# Fitting a nanobody to a Serratia phage protein

A lone tyrosine sits among the valines and alanines of a strand surface on our target, a protein from a Serratia bacteriophage. The binder facing it was a nanobody of 118 residues.

Target sequence: MIISEIPLTPNNQRFRISLGGKVVNMCIQWRGVAGWTLDLTDEAGGAMAYGLPLVPGRDLLGQFRHLGINGMLVVASDVTAEEYPTKDNLGIGSHLYFVEV

Starting nanobody: EVQLVESGGGLVQPGGSLRLSCAASGYSVSTLIIGWYRQAPGKGREFVAAIFRSGLLLYADSVKGRFTISRDNSKNTVYLQMNSLRAEDTAVYYCAAQEKGYPNKEYWGQGTQVTVSS

All structures and outcomes here came from computational prediction, and real binding may differ. Numbering runs sequentially along each chain, without an antibody scheme.

At the start, the binder's I33 and F52 rested on that tyrosine, target Y97. Binder F47 and L58 covered target M72 and V99, while Y37, W108 and CDR3 met the target's N-terminus. Salt bridges joined binder R53 to target D78 and binder D61 to target R65.

Each step made replacements in the parent sequence, meaning the best design up to that point.

## Step 1

Predicted affinity for the F52→M + G55→D + L58→F variant fell sharply, and the model found no reliable binding pose. In the parent's CDR2, F52 had lain against target A76 and Y97, G55 had grazed A81, and L58 had covered M72, V74 and V99. Losing one ring, adding another or introducing a charge could each have upset that fit.

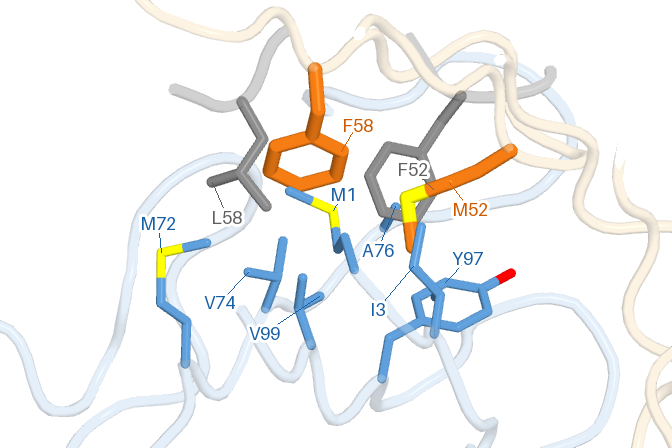
Binder L58→F and F52→M near target M72, V74 and Y97, with old side chains gray, new ones orange and target residues blue. Here and below, any dashes link polar atoms that lie close in one sampled model; the text counts only contacts that most of the models share.

## Step 2

F52→D + L58→R seemed strongly unfavorable to binding in the model, which could not settle on a complex. Both replacements put charges where hydrophobic side chains had covered the target's strands. Shedding water there would probably be costly.

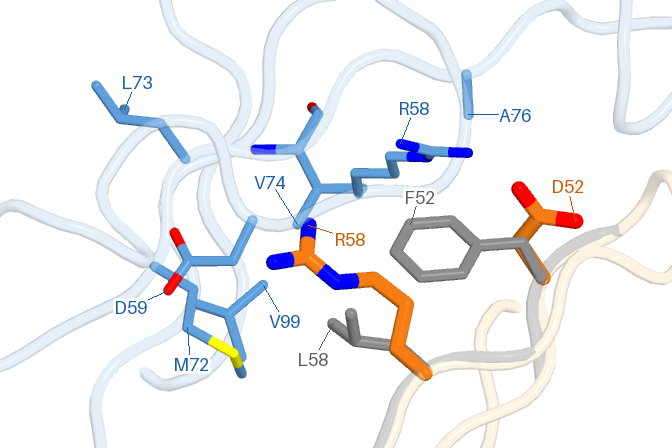
Binder L58→R and F52→D, overlaid on the earlier pose, near target M72, V74 and A76.

## Step 3

Checked in silico, R53→H + S54→W + G55→L looked like a major downgrade, with no dependable pose. Histidine is shorter than arginine and mostly neutral, a poor substitute in the salt bridge to target D78. Two bulky side chains may also have crowded the turn beside target T80 and A81.

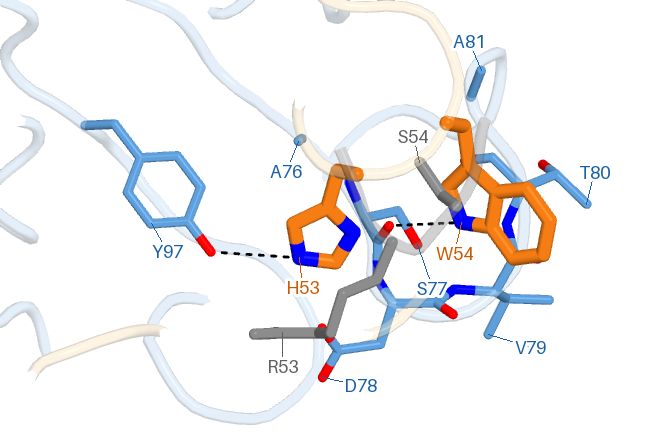
Binder S54→W and R53→H beside target D78, T80 and A81.

## Step 4

The F52→Y + P103→I variant, modelled with the target, appeared to be a much weaker binder and had no settled placement. Tyrosine added a hydroxyl to the ring on target A76 and Y97, perhaps with no room or partner for it. P103 had only brushed target M1, but removing a proline could have reshaped CDR3.

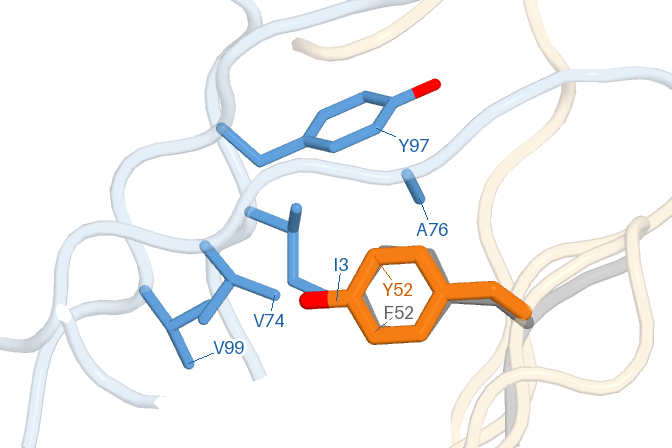
Binder F52→Y among target V74, A76 and Y97.

## Step 5

With R53→H + L56→R, predicted affinity dropped steeply and the pose became uncertain. Besides giving up the arginine paired with target D78, this put a long, charged side chain where leucine had nestled against target G57, A76 and A81. Either change could have been responsible.

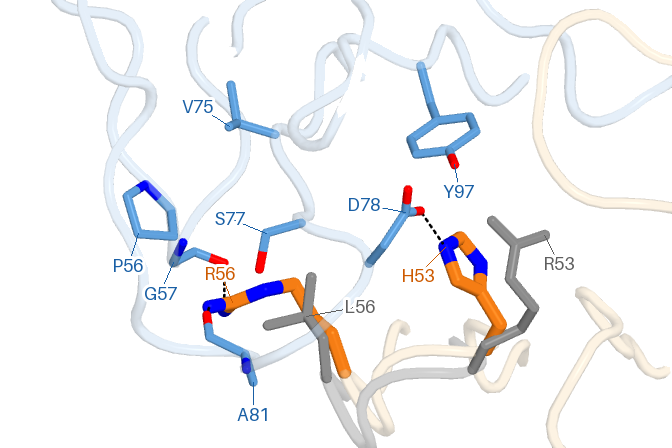
Binder L56→R and R53→H near target G57, D78 and A81.

## Step 6

S54→G + Y102→R seemed highly favorable to predicted binding, and the variant became the parent sequence. Serine had leaned on target T80, whereas glycine formed backbone-to-backbone hydrogen bonds with target S77 and A81. With no side chain and more backbone freedom, it plausibly let the two loops close together. CDR3 position 102 made no lasting contact either way, so glycine was the likelier cause, though it was not tested alone.

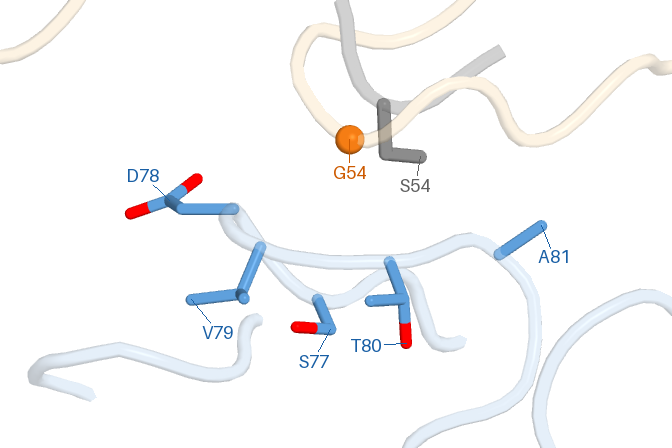
Binder S54→G beside the target stretch from S77 to A81.

## Step 7

In silico, G54→K + E106→D looked like a downgrade. Lysine lay across target D78, V79 and T80, but glycine's backbone bonds were gone. In CDR3, aspartate kept the contact with target M1 and added a hydrogen bond to its backbone, apparently too little to compensate.

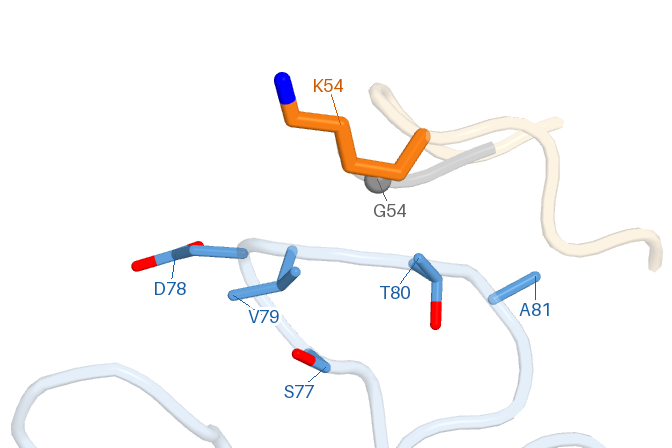
Binder G54→K against target D78, V79 and T80.

## Step 8

The modelled G54→H + L56→Y + K105→L variant seemed a far weaker binder. Histidine traded glycine's bonds for one to the backbone of target D78. Tyrosine left target A76 and A81 for V74 and the backbone of R58, while position 105 stayed clear of the interface. The two rings found new partners, but probably spoiled the close fit of CDR2.

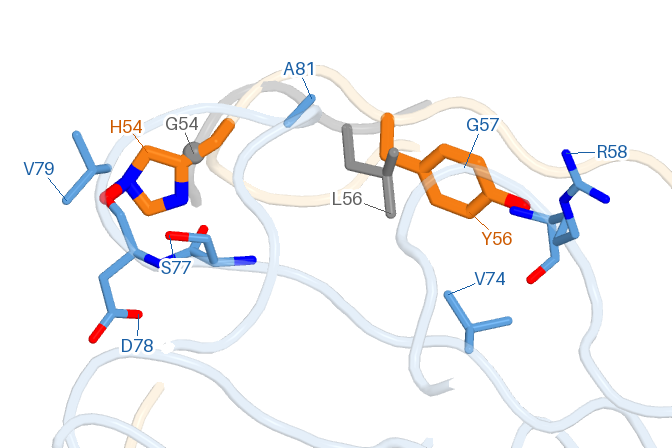
Binder G54→H and L56→Y near target G57, R58, V74 and D78.

## Step 9

Predicted affinity for the N104→F + E106→L variant went down. Phenylalanine reached target M1, where asparagine had no stable contact in this parent, and leucine slipped off M1 to graze I2. Extra hydrophobic bulk at the target's N-terminus brought no net benefit, though the contacts did not clearly explain the loss.

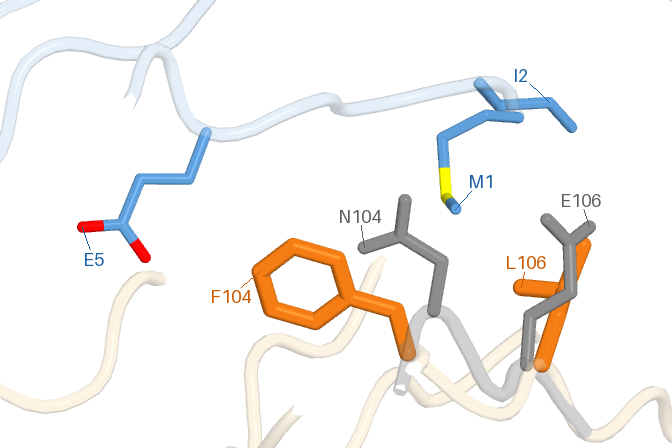
Binder N104→F and E106→L near target M1 and I2.

## Step 10

F52→I + G54→R + E106→D appeared very unfavorable in the prediction, leaving no trustworthy pose. Step 7 had kept its pose with D106 and a long, basic residue at 54, which cast suspicion on isoleucine. A branched side chain may not replace a flat ring spread over target I3, A76 and Y97.

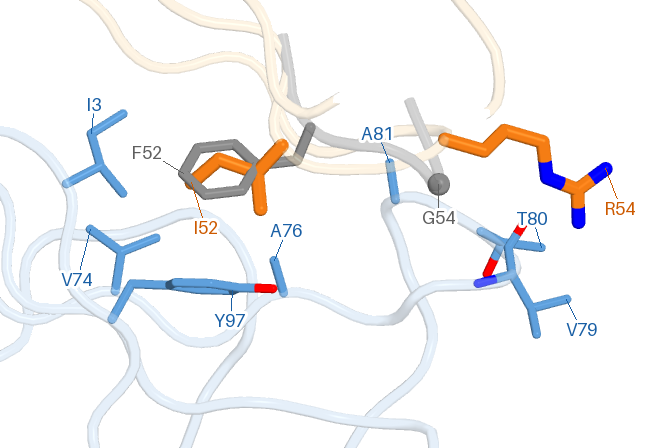
Binder G54→R and F52→I, superposed on the earlier pose, near target A76, T80 and Y97.

## Step 11

A computational check of G54→S + E99→R suggested a downgrade. The restored serine touched target T80 and bonded to the backbone of S77, but lacked the bond to A81. Binder position 99 had no regular partner before or after, so even a small side chain at 54 seemed costly.

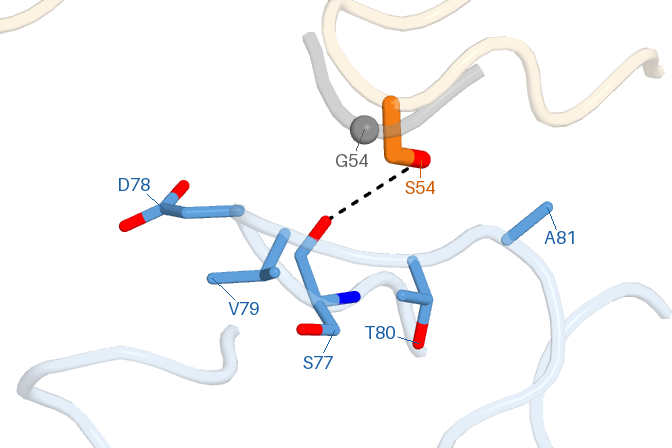
Binder G54→S beside target S77, T80 and A81.

## Step 12

The G55→A + Y59→D variant was modelled as a much weaker binder, without a reliable pose. G55 had only skimmed target A81 and Y59 had no steady partner, so contacts explained little. The turn may need glycine's flexibility, or the tyrosine may support the nanobody's own fold.

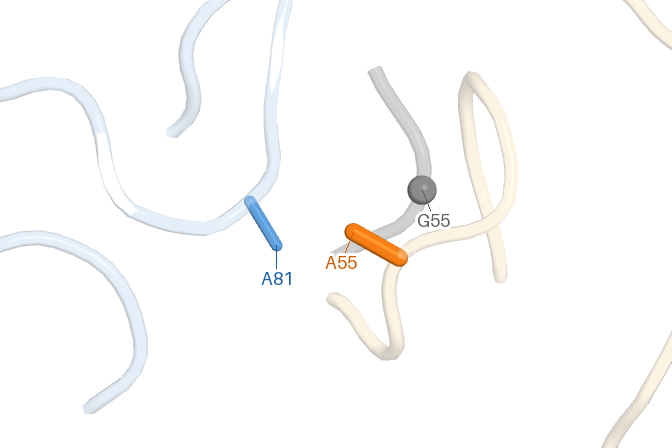
Binder G55→A, placed on the earlier pose, next to target A81.

## Step 13

For G54→S + L56→Y, predicted affinity fell a long way. Serine rested on target V79 and T80 without glycine's backbone bonds, and tyrosine exchanged target A76 for V74. The loss exceeded that of step 11, which shared the serine, hinting that a large ring at 56 carried its own penalty.

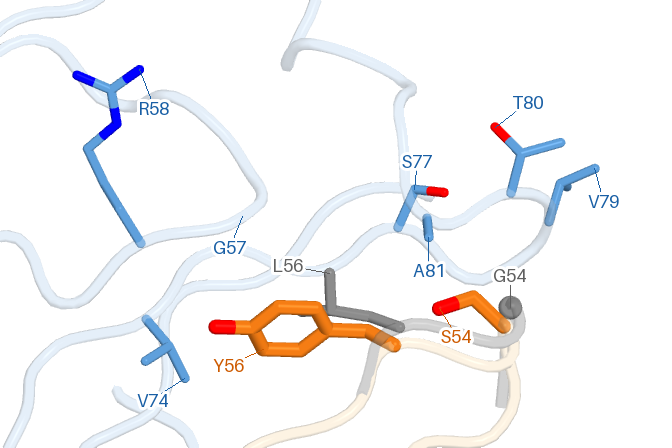
Binder L56→Y and G54→S near target G57, V74, T80 and A81.

## Step 14

L56→V + L57→T + L58→I seemed favorable to modelled binding, and all three entered the parent sequence. Valine kept target G57, A76 and A81 with less bulk, and threonine lightly touched G57. Isoleucine held target M72 and V74, giving up V99 for R58 and D59. Binder F52 also gained target V74. All three newcomers are β-branched and suit an extended backbone, so together they may have steadied this part of CDR2.

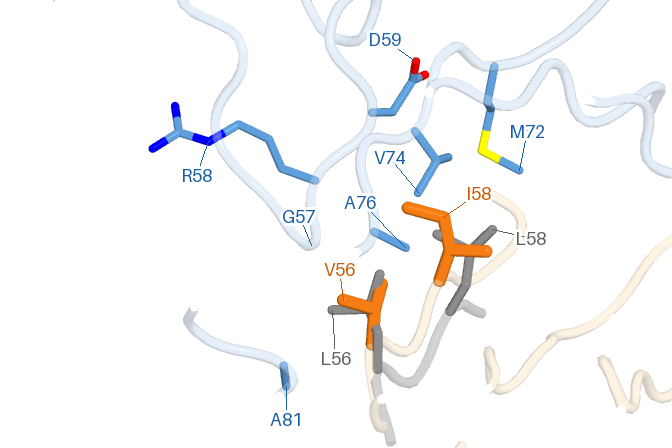
Binder L56→V and L58→I among target G57, R58, M72, V74 and A76.

## Step 15

Tested in silico, G54→N + G101→Y looked like a severe downgrade. Asparagine bonded to the backbone of target S77 and T80 in place of glycine's pairing, and binder V56 lost target A76. In CDR3, tyrosine forfeited a backbone bond from G101 to target E5. New contacts from binder K100 to target H95 and binder N104 to target M1 evidently did not make up the difference.

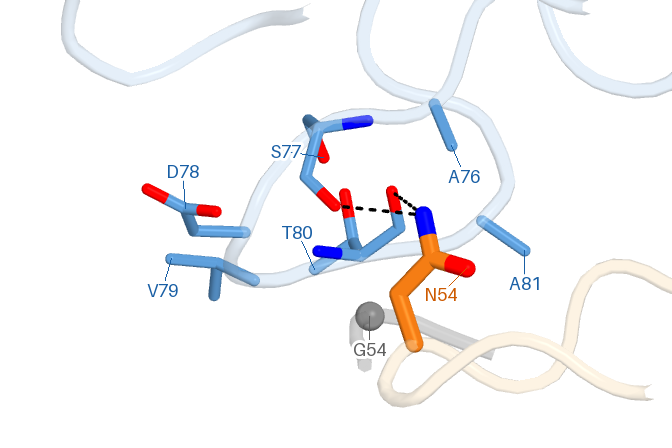
Binder G54→N beside target S77, T80 and A81.

## Step 16

The R53→A + V56→P + Y59→W variant seemed a far weaker binder when modelled. Alanine gave up what was by now a faint contact with target D78, and binder K100 formed a salt bridge to it instead. Proline lost target G57, tryptophan grazed M72 just as tyrosine had, and binder G101 lost its bond to target E5. Proline's rigid backbone may have distorted CDR2, but nothing isolated it.

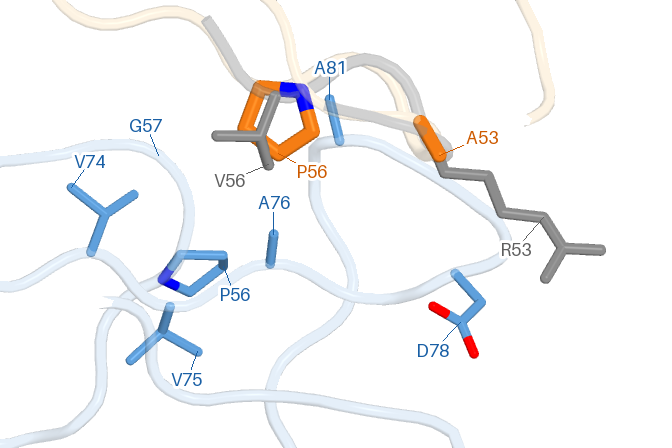
Binder V56→P and R53→A near target G57, A76, D78 and A81.

## Step 17

Predicted affinity for the E99→R + P103→L variant went up, making it the new parent sequence. Leucine settled onto target S4, E5 and Y97, where proline had no lasting contact, while the arginine found no steady partner. Binder K100 gained a salt bridge to target D78 and binder E106 reached target I2, although G101's bond to target E5 disappeared.

Covering more of the target's tyrosine was a plausible source of the gain, but the two replacements were not separated. The similar isoleucine in step 4 had come with a change to F52, which may have masked any benefit.

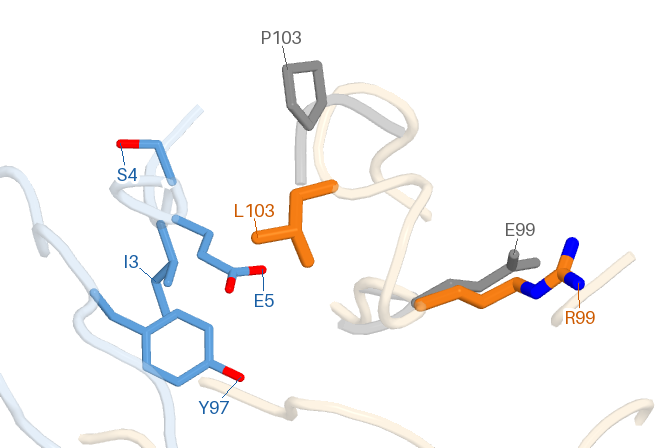
Binder P103→L and E99→R, with target S4, E5 and Y97.

## Step 18

K100→P + E106→A seemed inconsequential for predicted binding, so the parent stayed. Proline removed the salt bridge to target D78, though binder R53 moved against that residue. Alanine kept target I2 but lost M1, and binder Y37 lost I2. These polar contacts at the rim appeared dispensable, perhaps because water competes well for them.

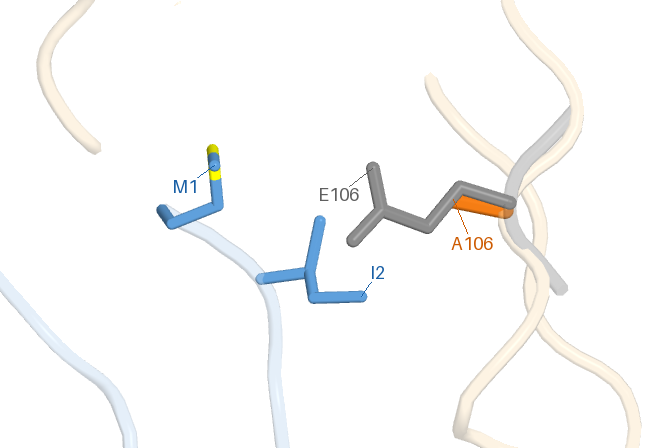
Binder E106→A near target M1 and I2.

## Step 19

In silico, F52→D + I58→R looked like a drastic downgrade, and no convincing pose emerged. As in step 2, charges displaced the side chains covering target M72, V74, A76 and Y97. The improvements gathered since then did not rescue the pair.

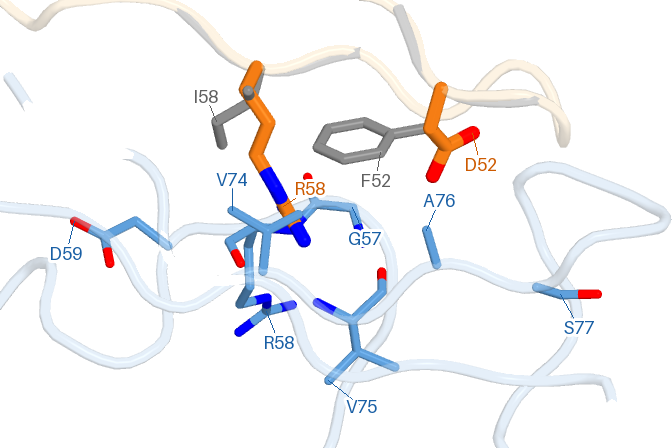
Binder I58→R and F52→D, overlaid on the earlier pose, near target R58, D59, V74 and A76.

## What this target wants

The best design came from step 17 and was predicted to bind far better than the start, with a confidently modelled interface. It carried S54→G, L56→V, L57→T, L58→I, E99→R, Y102→R and P103→L.

Final nanobody: EVQLVESGGGLVQPGGSLRLSCAASGYSVSTLIIGWYRQAPGKGREFVAAIFRGGVTIYADSVKGRFTISRDNSKNTVYLQMNSLRAEDTAVYYCAAQRKGRLNKEYWGQGTQVTVSS

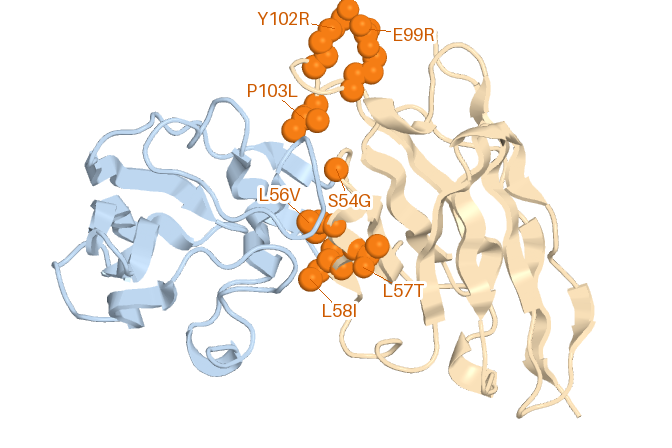
The final complex, with the target pale blue, the binder pale orange and side chains that differ from the start as orange spheres.

The predictions favored a hydrophobic core over the target's strands. Binder F52 spanned target I3, V74, A76 and Y97, with I33 and L103 also on the tyrosine and F47 on target M72, V99 and V101. Compact aliphatic side chains suited binder positions 56 and 58. Beside the target loop from S77 to A81, the model preferred glycine at binder 54, bonded backbone to backbone with A81 in the final design.

At the rim, binder Y37, Q98 and W108 held target I2, R53 paired with target D78, and D61 paired with target R65. The side chains of binder K100 and E106 seemed optional.

The predictions argued against charges in the hydrophobic core, a large ring or proline at binder 56, and any of the side chains tried in place of G54. Every variant that altered binder F52 or G55 lost its pose, although always alongside other replacements. Overall, the model favored a compact CDR2 that could lie close to the target.